The target is a nuclear transport factor 2 family protein from Actinomycetes.

Target sequence: MHPNELVVREMLTAHGNADEDRLVELLADDVVYHVPGNNGLSGDHIGREQVFHLWERQVEIIGRRFVPEFSEILACEYHVVVLADGAYEDAGRMLEWRMANVYHLRDGRITECWIGVIDGTDDFDQFWSP

Starting minibinder sequence: SLIEEIEELKEEVLELVEELFKKHGYNEEIAKIAEFFAKIVKAYSKSNDEDDLEEAIKELKKMIDELKSML

Predicted complex (target, then binder):
Amino acid sequence: MHPNELVVREMLTAHGNADEDRLVELLADDVVYHVPGNNGLSGDHIGREQVFHLWERQVEIIGRRFVPEFSEILACEYHVVVLADGAYEDAGRMLEWRMANVYHLRDGRITECWIGVIDGTDDFDQFWSP
Amino acid sequence: SLIEEIEELKEEVLELVEELFKKHGYNEEIAKIAEFFAKIVKAYSKSNDEDDLEEAIKELKKMIDELKSML
Repeated sequence: MHPNELVVREMLTAHGNADEDRLVELLADDVVYHVPGNNGLSGDHIGREQVFHLWERQVEIIGRRFVPEFSEILACEYHVVVLADGAYEDAGRMLEWRMANVYHLRDGRITECWIGVIDGTDDFDQFWSP
Repeated sequence: SLIEEIEELKEEVLELVEELFKKHGYNEEIAKIAEFFAKIVKAYSKSNDEDDLEEAIKELKKMIDELKSML
């Protein structure tokens, strides 16, 4: 398994378990998450602390931590691409989208993440709207 | 080698994807290219067939040309 794939897999697990000590090890101090759309999570989240607040915001909106089921992880020397898709229930309605999330890594830490929503931007916005 | 060329092209694709996201912000077309990239690379990852490796190179070069046209 590529070392960068392991970092991203461990970060996703640590996020799902609310393991902040592990997350501090896997995220760069200056990490940036870019969340698209027009919803409660949208925007640029700069630094480890804002990324943790982003994930706390997920819990505020949907009542739980959100870790999507990924179908593919592809690691390269400086990047990882994670493909995820699924159907999510919200107020009795099924919402669907796909994601191609792009991570940049340096020295075994995630430095940047772009959430790439595909074929479901309206559903993504609805799911994350308070 | 073909394998070395593929690894260089893979990183060039992802560097362009990153550059385009930084320049334009979120863009579904760029995200779709990243999705197609991951699927193509996985499809060829198990092959030692020279024809398959040359096809992967051809596809990666097409993605690079498309991404550059979006700059």

All structures, and all verdicts on whether binding improves, worsens or holds, are computed rather than measured.

The first variant carries E18L. In helix 1 of the binder, E18 hydrogen-bonds to target H79 and rests against target W114, close to the like charge of target E112. Predicted binding is far weaker, and the binder can no longer be placed reliably. The lost hydrogen bond may matter more than any relief from charge repulsion.

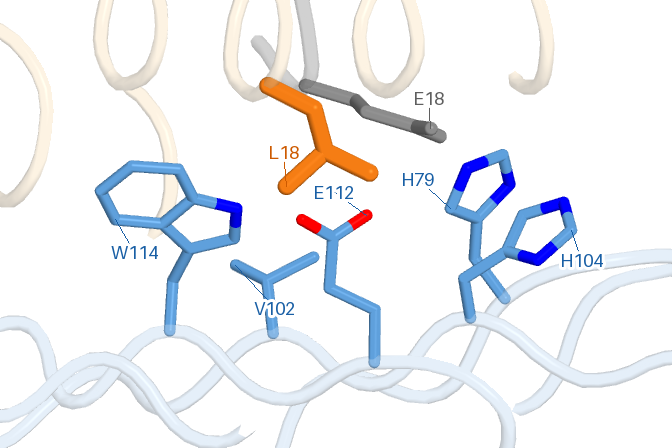
Binder substitution E18L, with the old side chain gray, the new one orange, and target residues including H79, E112 and W114 blue. The close-ups each come from a single predicted structure, whose polar contacts are dashed; only those that persist from model to model count as bonds in the text.

E15D shortens a helix 1 side chain that only grazes target H79. The variant scores below the starting design. Aspartate grazes the same histidine, so the contacts do not explain the result, although its lower helix propensity could contribute.

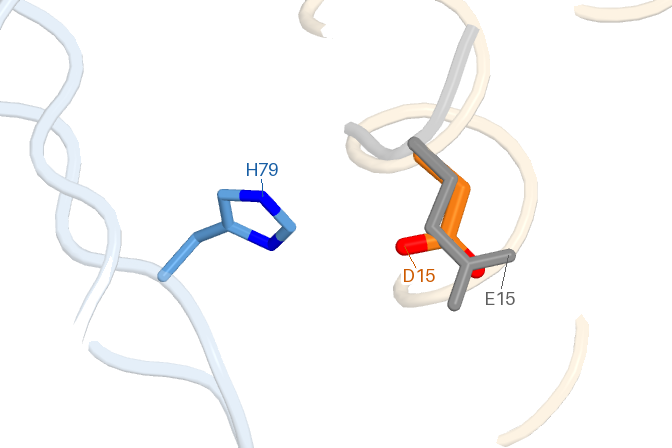
Binder substitution E15D beside target H79.

L14E replaces a helix 1 leucine that nestles against target C76, H79 and V81. Predicted affinity falls sharply. No dependable model of the complex emerges, plausibly because burying a carboxylate in this largely nonpolar patch is costly.

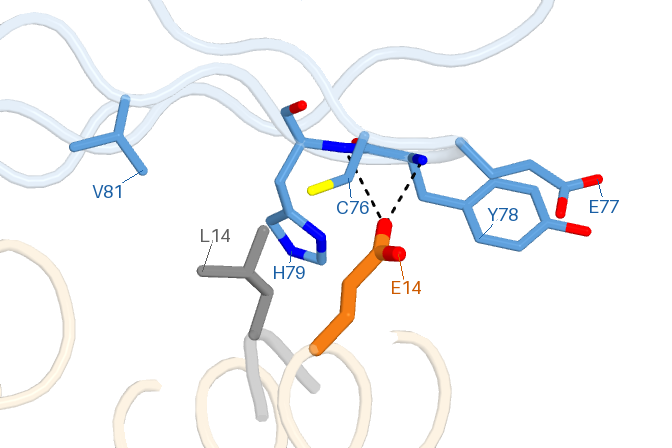
Binder substitution L14E with target C76, H79 and V81.

In helix 2, K39L changes a lysine that lies against target L83. This variant is a far better predicted binder and becomes the incumbent, the design on which further substitutions are made. Leucine touches the same target residue, probably offering it a better nonpolar partner with no charge to strip of water.

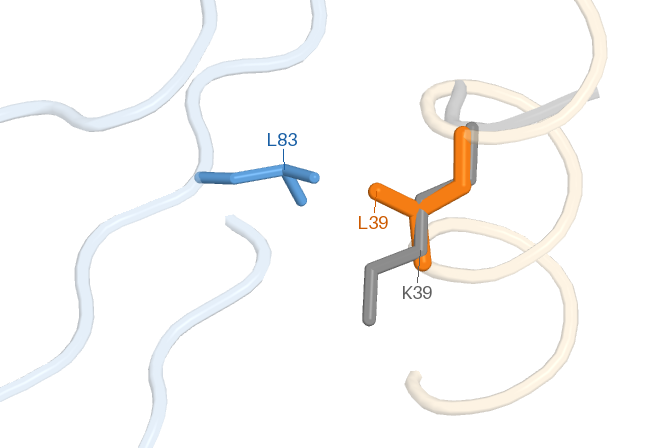
Binder substitution K39L beside target L83.

The next variant combines L14H, K22N, A31M and F37E. Binder L14 covers target C76, H79 and V81, while binder K22 forms a salt bridge with target E112 and touches target W114. In helix 2, A31 meets target G116 and I118, and F37 meets target V81. The combination scores far below the incumbent, and its position on the target is uncertain. Polar groups at nonpolar contacts, a lost charge pair and crowding at position 31 could each contribute, but their effects cannot be separated.

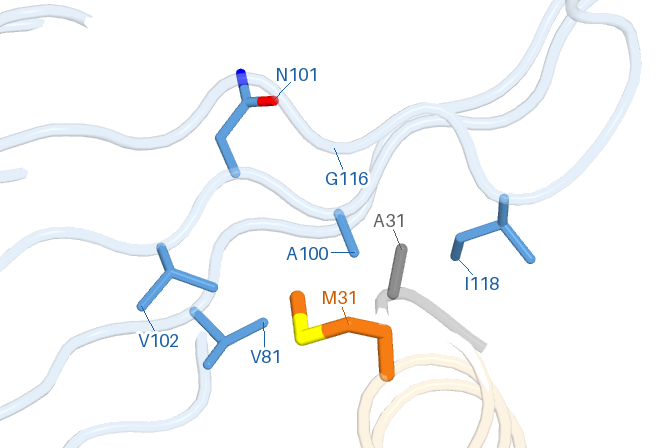
Binder substitution A31M with target residues including A100, G116 and I118.

K42E reverses the charge of a helix 2 lysine that forms a salt bridge with target E72. The substitution is predicted to diminish binding. The glutamate stays against target E72, so attraction has probably given way to repulsion.

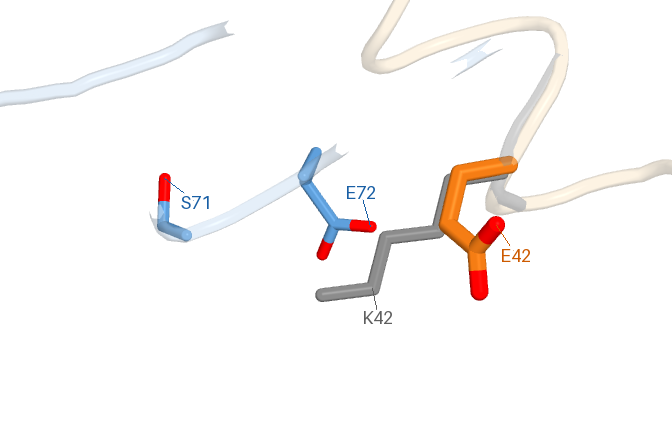
Binder substitution K42E near target S71 and E72.

K10F puts an aromatic ring in helix 1, where lysine leans on target C76. Predicted binding is much weaker. Phenylalanine still touches that cysteine, and the contacts leave the loss unexplained.

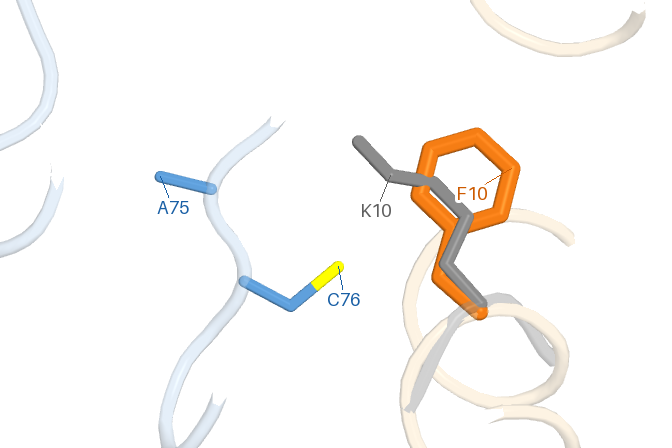
Binder substitution K10F with target A75 and C76.

E18N exchanges the glutamate that hydrogen-bonds to target H79 for a shorter, neutral amide. The result is a far poorer predicted binder. Asparagine bonds to target W114 instead, suggesting that polarity alone is insufficient and that reaching the histidine matters.

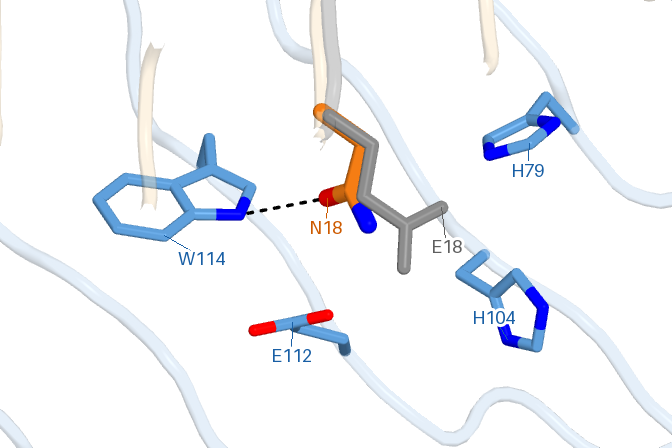
Binder substitution E18N among target H79, H104, E112 and W114.

F21L, E28F, A34T and K42E are made together. Binder F21 touches target W114, and binder E28 touches target I118 and bonds to the backbone of target D119, near its negative charge. Binder A34 skims target V81 and V102, while binder K42 pairs with target E72. Predicted affinity falls.

Binder L21 now meets target V102 and W114, and binder T34 meets target V81 and A100. Binder F28 retains the contact with target I118 without the hydrogen bond, and binder E42 again faces a like charge. Elsewhere, binder K22 loses its salt bridge, and binder Y26 moves its hydrogen bond from the backbone of target V117 to that of A100. Since K42E is unfavorable alone, it may account for the decline, leaving the other substitutions unresolved.

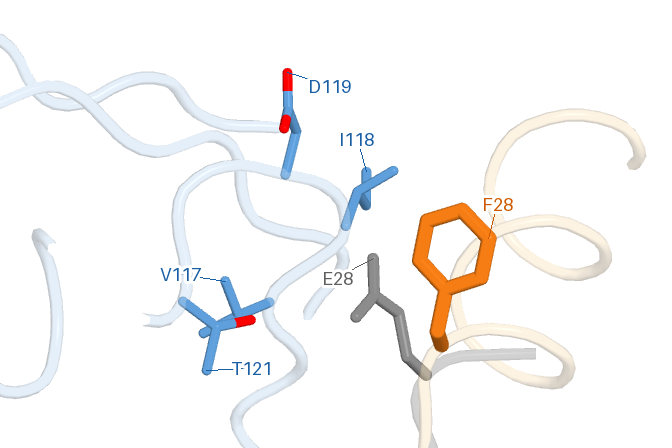
Binder substitution E28F near target V117, I118, D119 and T121.

A38V enlarges a helix 2 alanine that sits among target L74, V81 and L83. Predicted affinity rises, and V38 joins L39 in the incumbent. Valine keeps these neighbors and also reaches target E72, probably filling the nonpolar patch more fully. Binder K42 shifts too, trading its salt bridge for contact with target L74 and a hydrogen bond to the backbone of target I73.

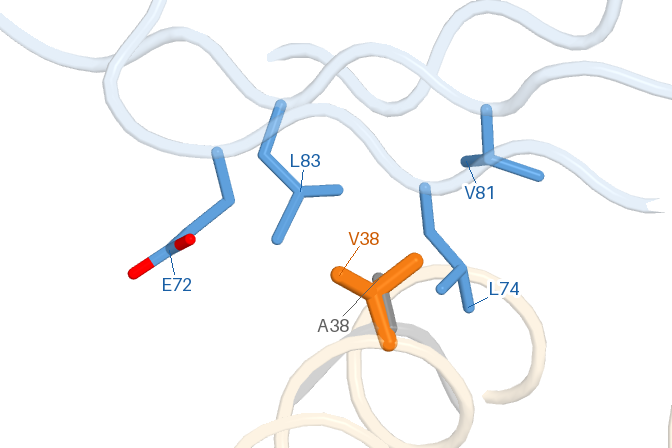
Binder substitution A38V among target E72, L74, V81 and L83.

One helical turn along, V41Y replaces a valine that touches target L74. The variant scores below the incumbent. Tyrosine keeps that contact, and binder E11 gains one with target E77, so the contacts offer no clear cause. The large ring may simply fit less well.

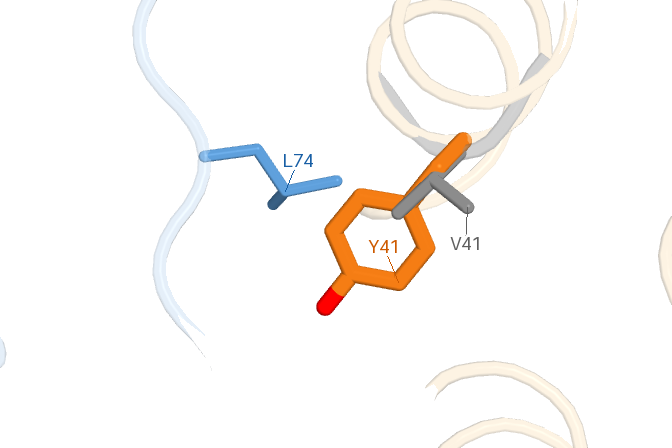
Binder substitution V41Y beside target L74.

Y26F removes a hydroxyl in the loop between helices 1 and 2. The tyrosine lies against target P36, G116, V117 and T121 and hydrogen-bonds to the V117 backbone. Predicted binding is essentially unchanged, and the incumbent stays. Phenylalanine gives up the bond and the contact with target T121, while binder F21 loses touch with target V102. The ring's remaining contacts appear to supply most of what this position contributes.

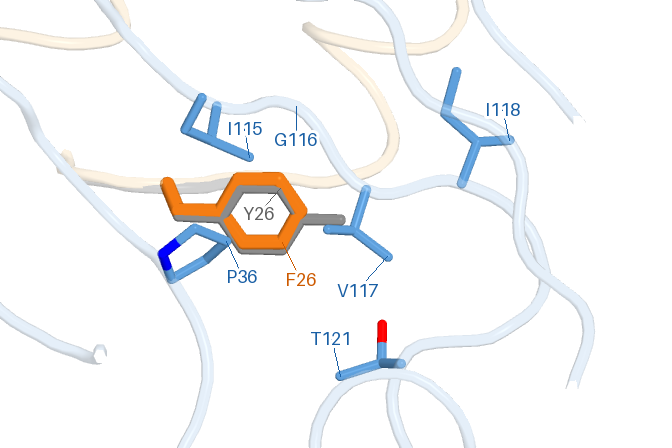
Binder substitution Y26F with target P36, G116, V117 and T121.

F37L trims a helix 2 residue that, in this incumbent, rests on target L74. The variant scores about level and is not kept. Leucine makes the same contact, which suggests that an aromatic ring is unnecessary here. Binder K10 also gains a hydrogen bond to the backbone of target A75.

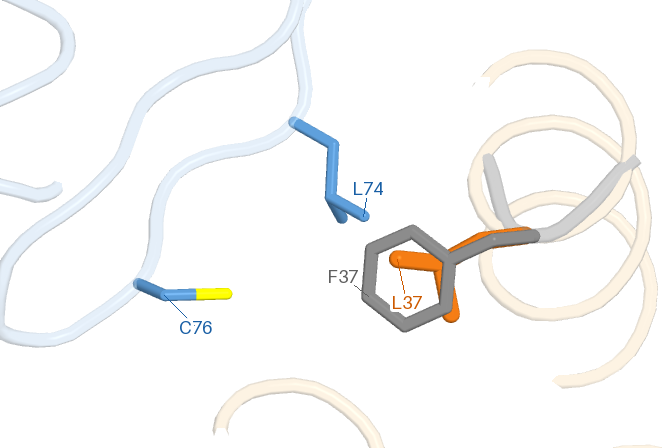
Binder substitution F37L near target L74 and C76.

E18D keeps the charge but shortens the side chain that reaches target H79 and W114. Predicted binding is weaker. Aspartate bonds to the tryptophan instead of the histidine and remains near target E112, while binder K22 loses contact with target W114. Taken with E18L and E18N, this suggests that the site needs both the length and the polar tip of glutamate.

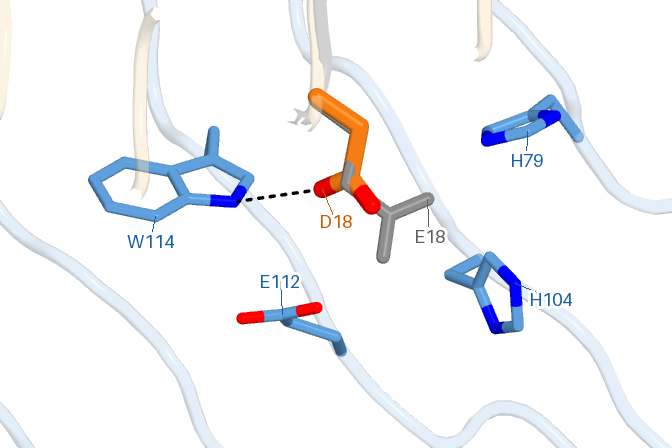
Binder substitution E18D among target H79, H104, E112 and W114.

M63F alters a helix 3 residue with no consistent target contact. Predicted affinity holds about steady, and methionine is retained. Phenylalanine also stays clear of the target, the likely reason it makes little difference.

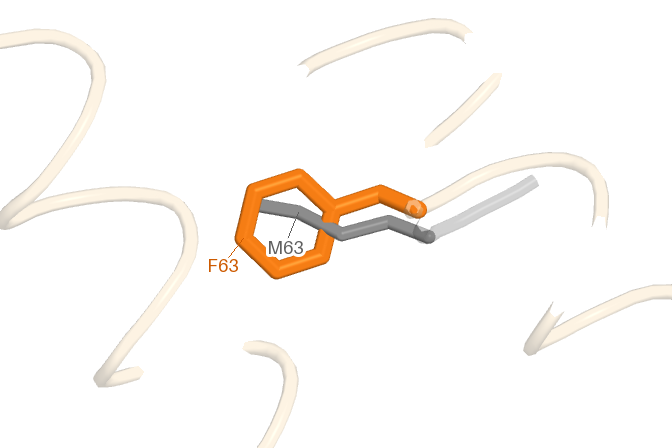
Binder substitution M63F, with no target residue near enough to show.

Another variant combines E11N, Y26F, I30V and F36D. In helix 1, E11 touches target Y78 and hydrogen-bonds to target H79 and the backbone of target E77. Binder Y26 occupies the patch around target P36 and V117, while I30 and F36 in helix 2 make no lasting target contact. The set is predicted to boost binding, and all four substitutions enter the incumbent.

Binder N11 keeps the backbone bond and adds another hydrogen bond to target E77, letting go of Y78 and H79. Binder F26 behaves as it did alone. Because Y26F was neutral by itself, the gain probably involves the other substitutions. Removing a negative charge near target E77 is one plausible cause, but no variant isolates it.

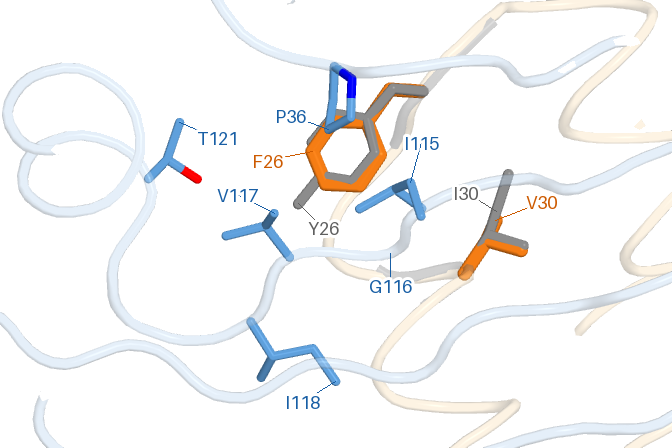
Binder substitutions Y26F and I30V with target P36, G116, V117 and I118.

E7T, E35A, F37L and D52E come next. Binder E35 lies against target L83 and I118 and forms a salt bridge with target R98, and binder F37 touches target L74. E7 in helix 1 and D52 in helix 3 have no regular partner on the target. The variant scores about the same as the incumbent, which stands. Binder A35 only brushes the former neighbors, and binder L37 keeps its contact. Meanwhile, binder E15 settles against target H79, and binder N11 loses its added bond. The salt bridge may be dispensable, though the accompanying changes could mask a cost.

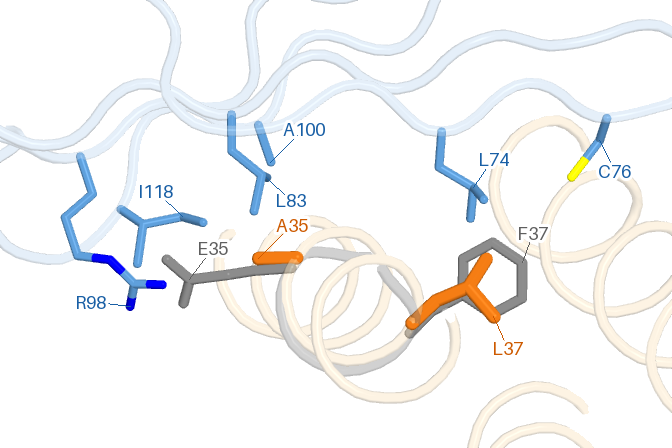
Binder substitutions E35A and F37L with target L74, L83, R98 and I118.

L39M replaces the leucine adjoining target L83. Predicted binding is comparable, and leucine stays. Methionine makes the same contact, supporting the inference that the advantage over lysine comes from nonpolar character more than exact shape.

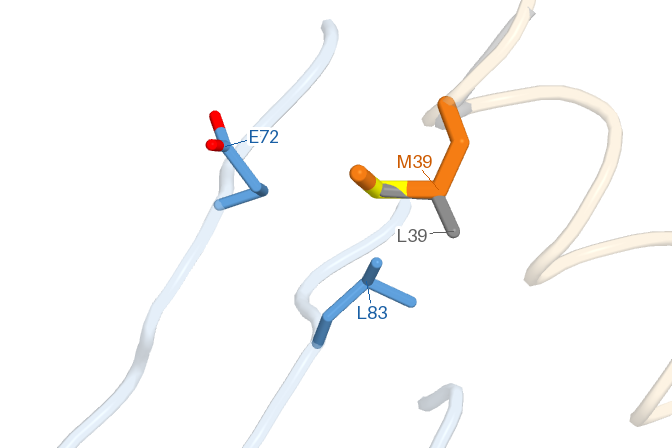
Binder substitution L39M near target E72 and L83.

The best design overall carries E11N, Y26F, I30V, F36D, A38V and K39L. It is a far better predicted binder than the starting design, and its interface is modelled with confidence.

Final sequence: SLIEEIEELKNEVLELVEELFKKHGFNEEVAKIAEDFVLIVKAYSKSNDEDDLEEAIKELKKMIDELKSML

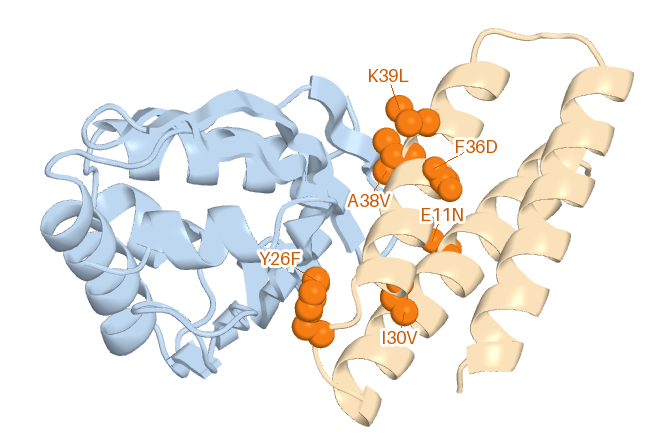
The final complex, with the target pale blue, the binder pale orange and the side chains that differ from the start as orange spheres.

Against this target, the predictions favor moderately sized nonpolar side chains on binder helix 2, facing target L74, V81 and L83. These are valine at 38, leucine or methionine at 39, phenylalanine or leucine at 37, and valine rather than tyrosine at 41. On helix 1, they favor leucine at 14 and a glutamate at 18 that can reach target H79. Either tyrosine or phenylalanine at loop position 26 serves to cover target P36, G116 and V117.

Asparagine at binder position 11 is favored as part of a group of substitutions. The modelled interface also retains binder F21 and K22 against target W114, binder A31 against target G116 and I118, and salt bridges to target R98, E112 and D119, although none of these is tested alone. The predictions argue against a negative charge at binder position 14 or 42, a shorter or nonpolar residue at 18, aspartate at 15 and phenylalanine at 10.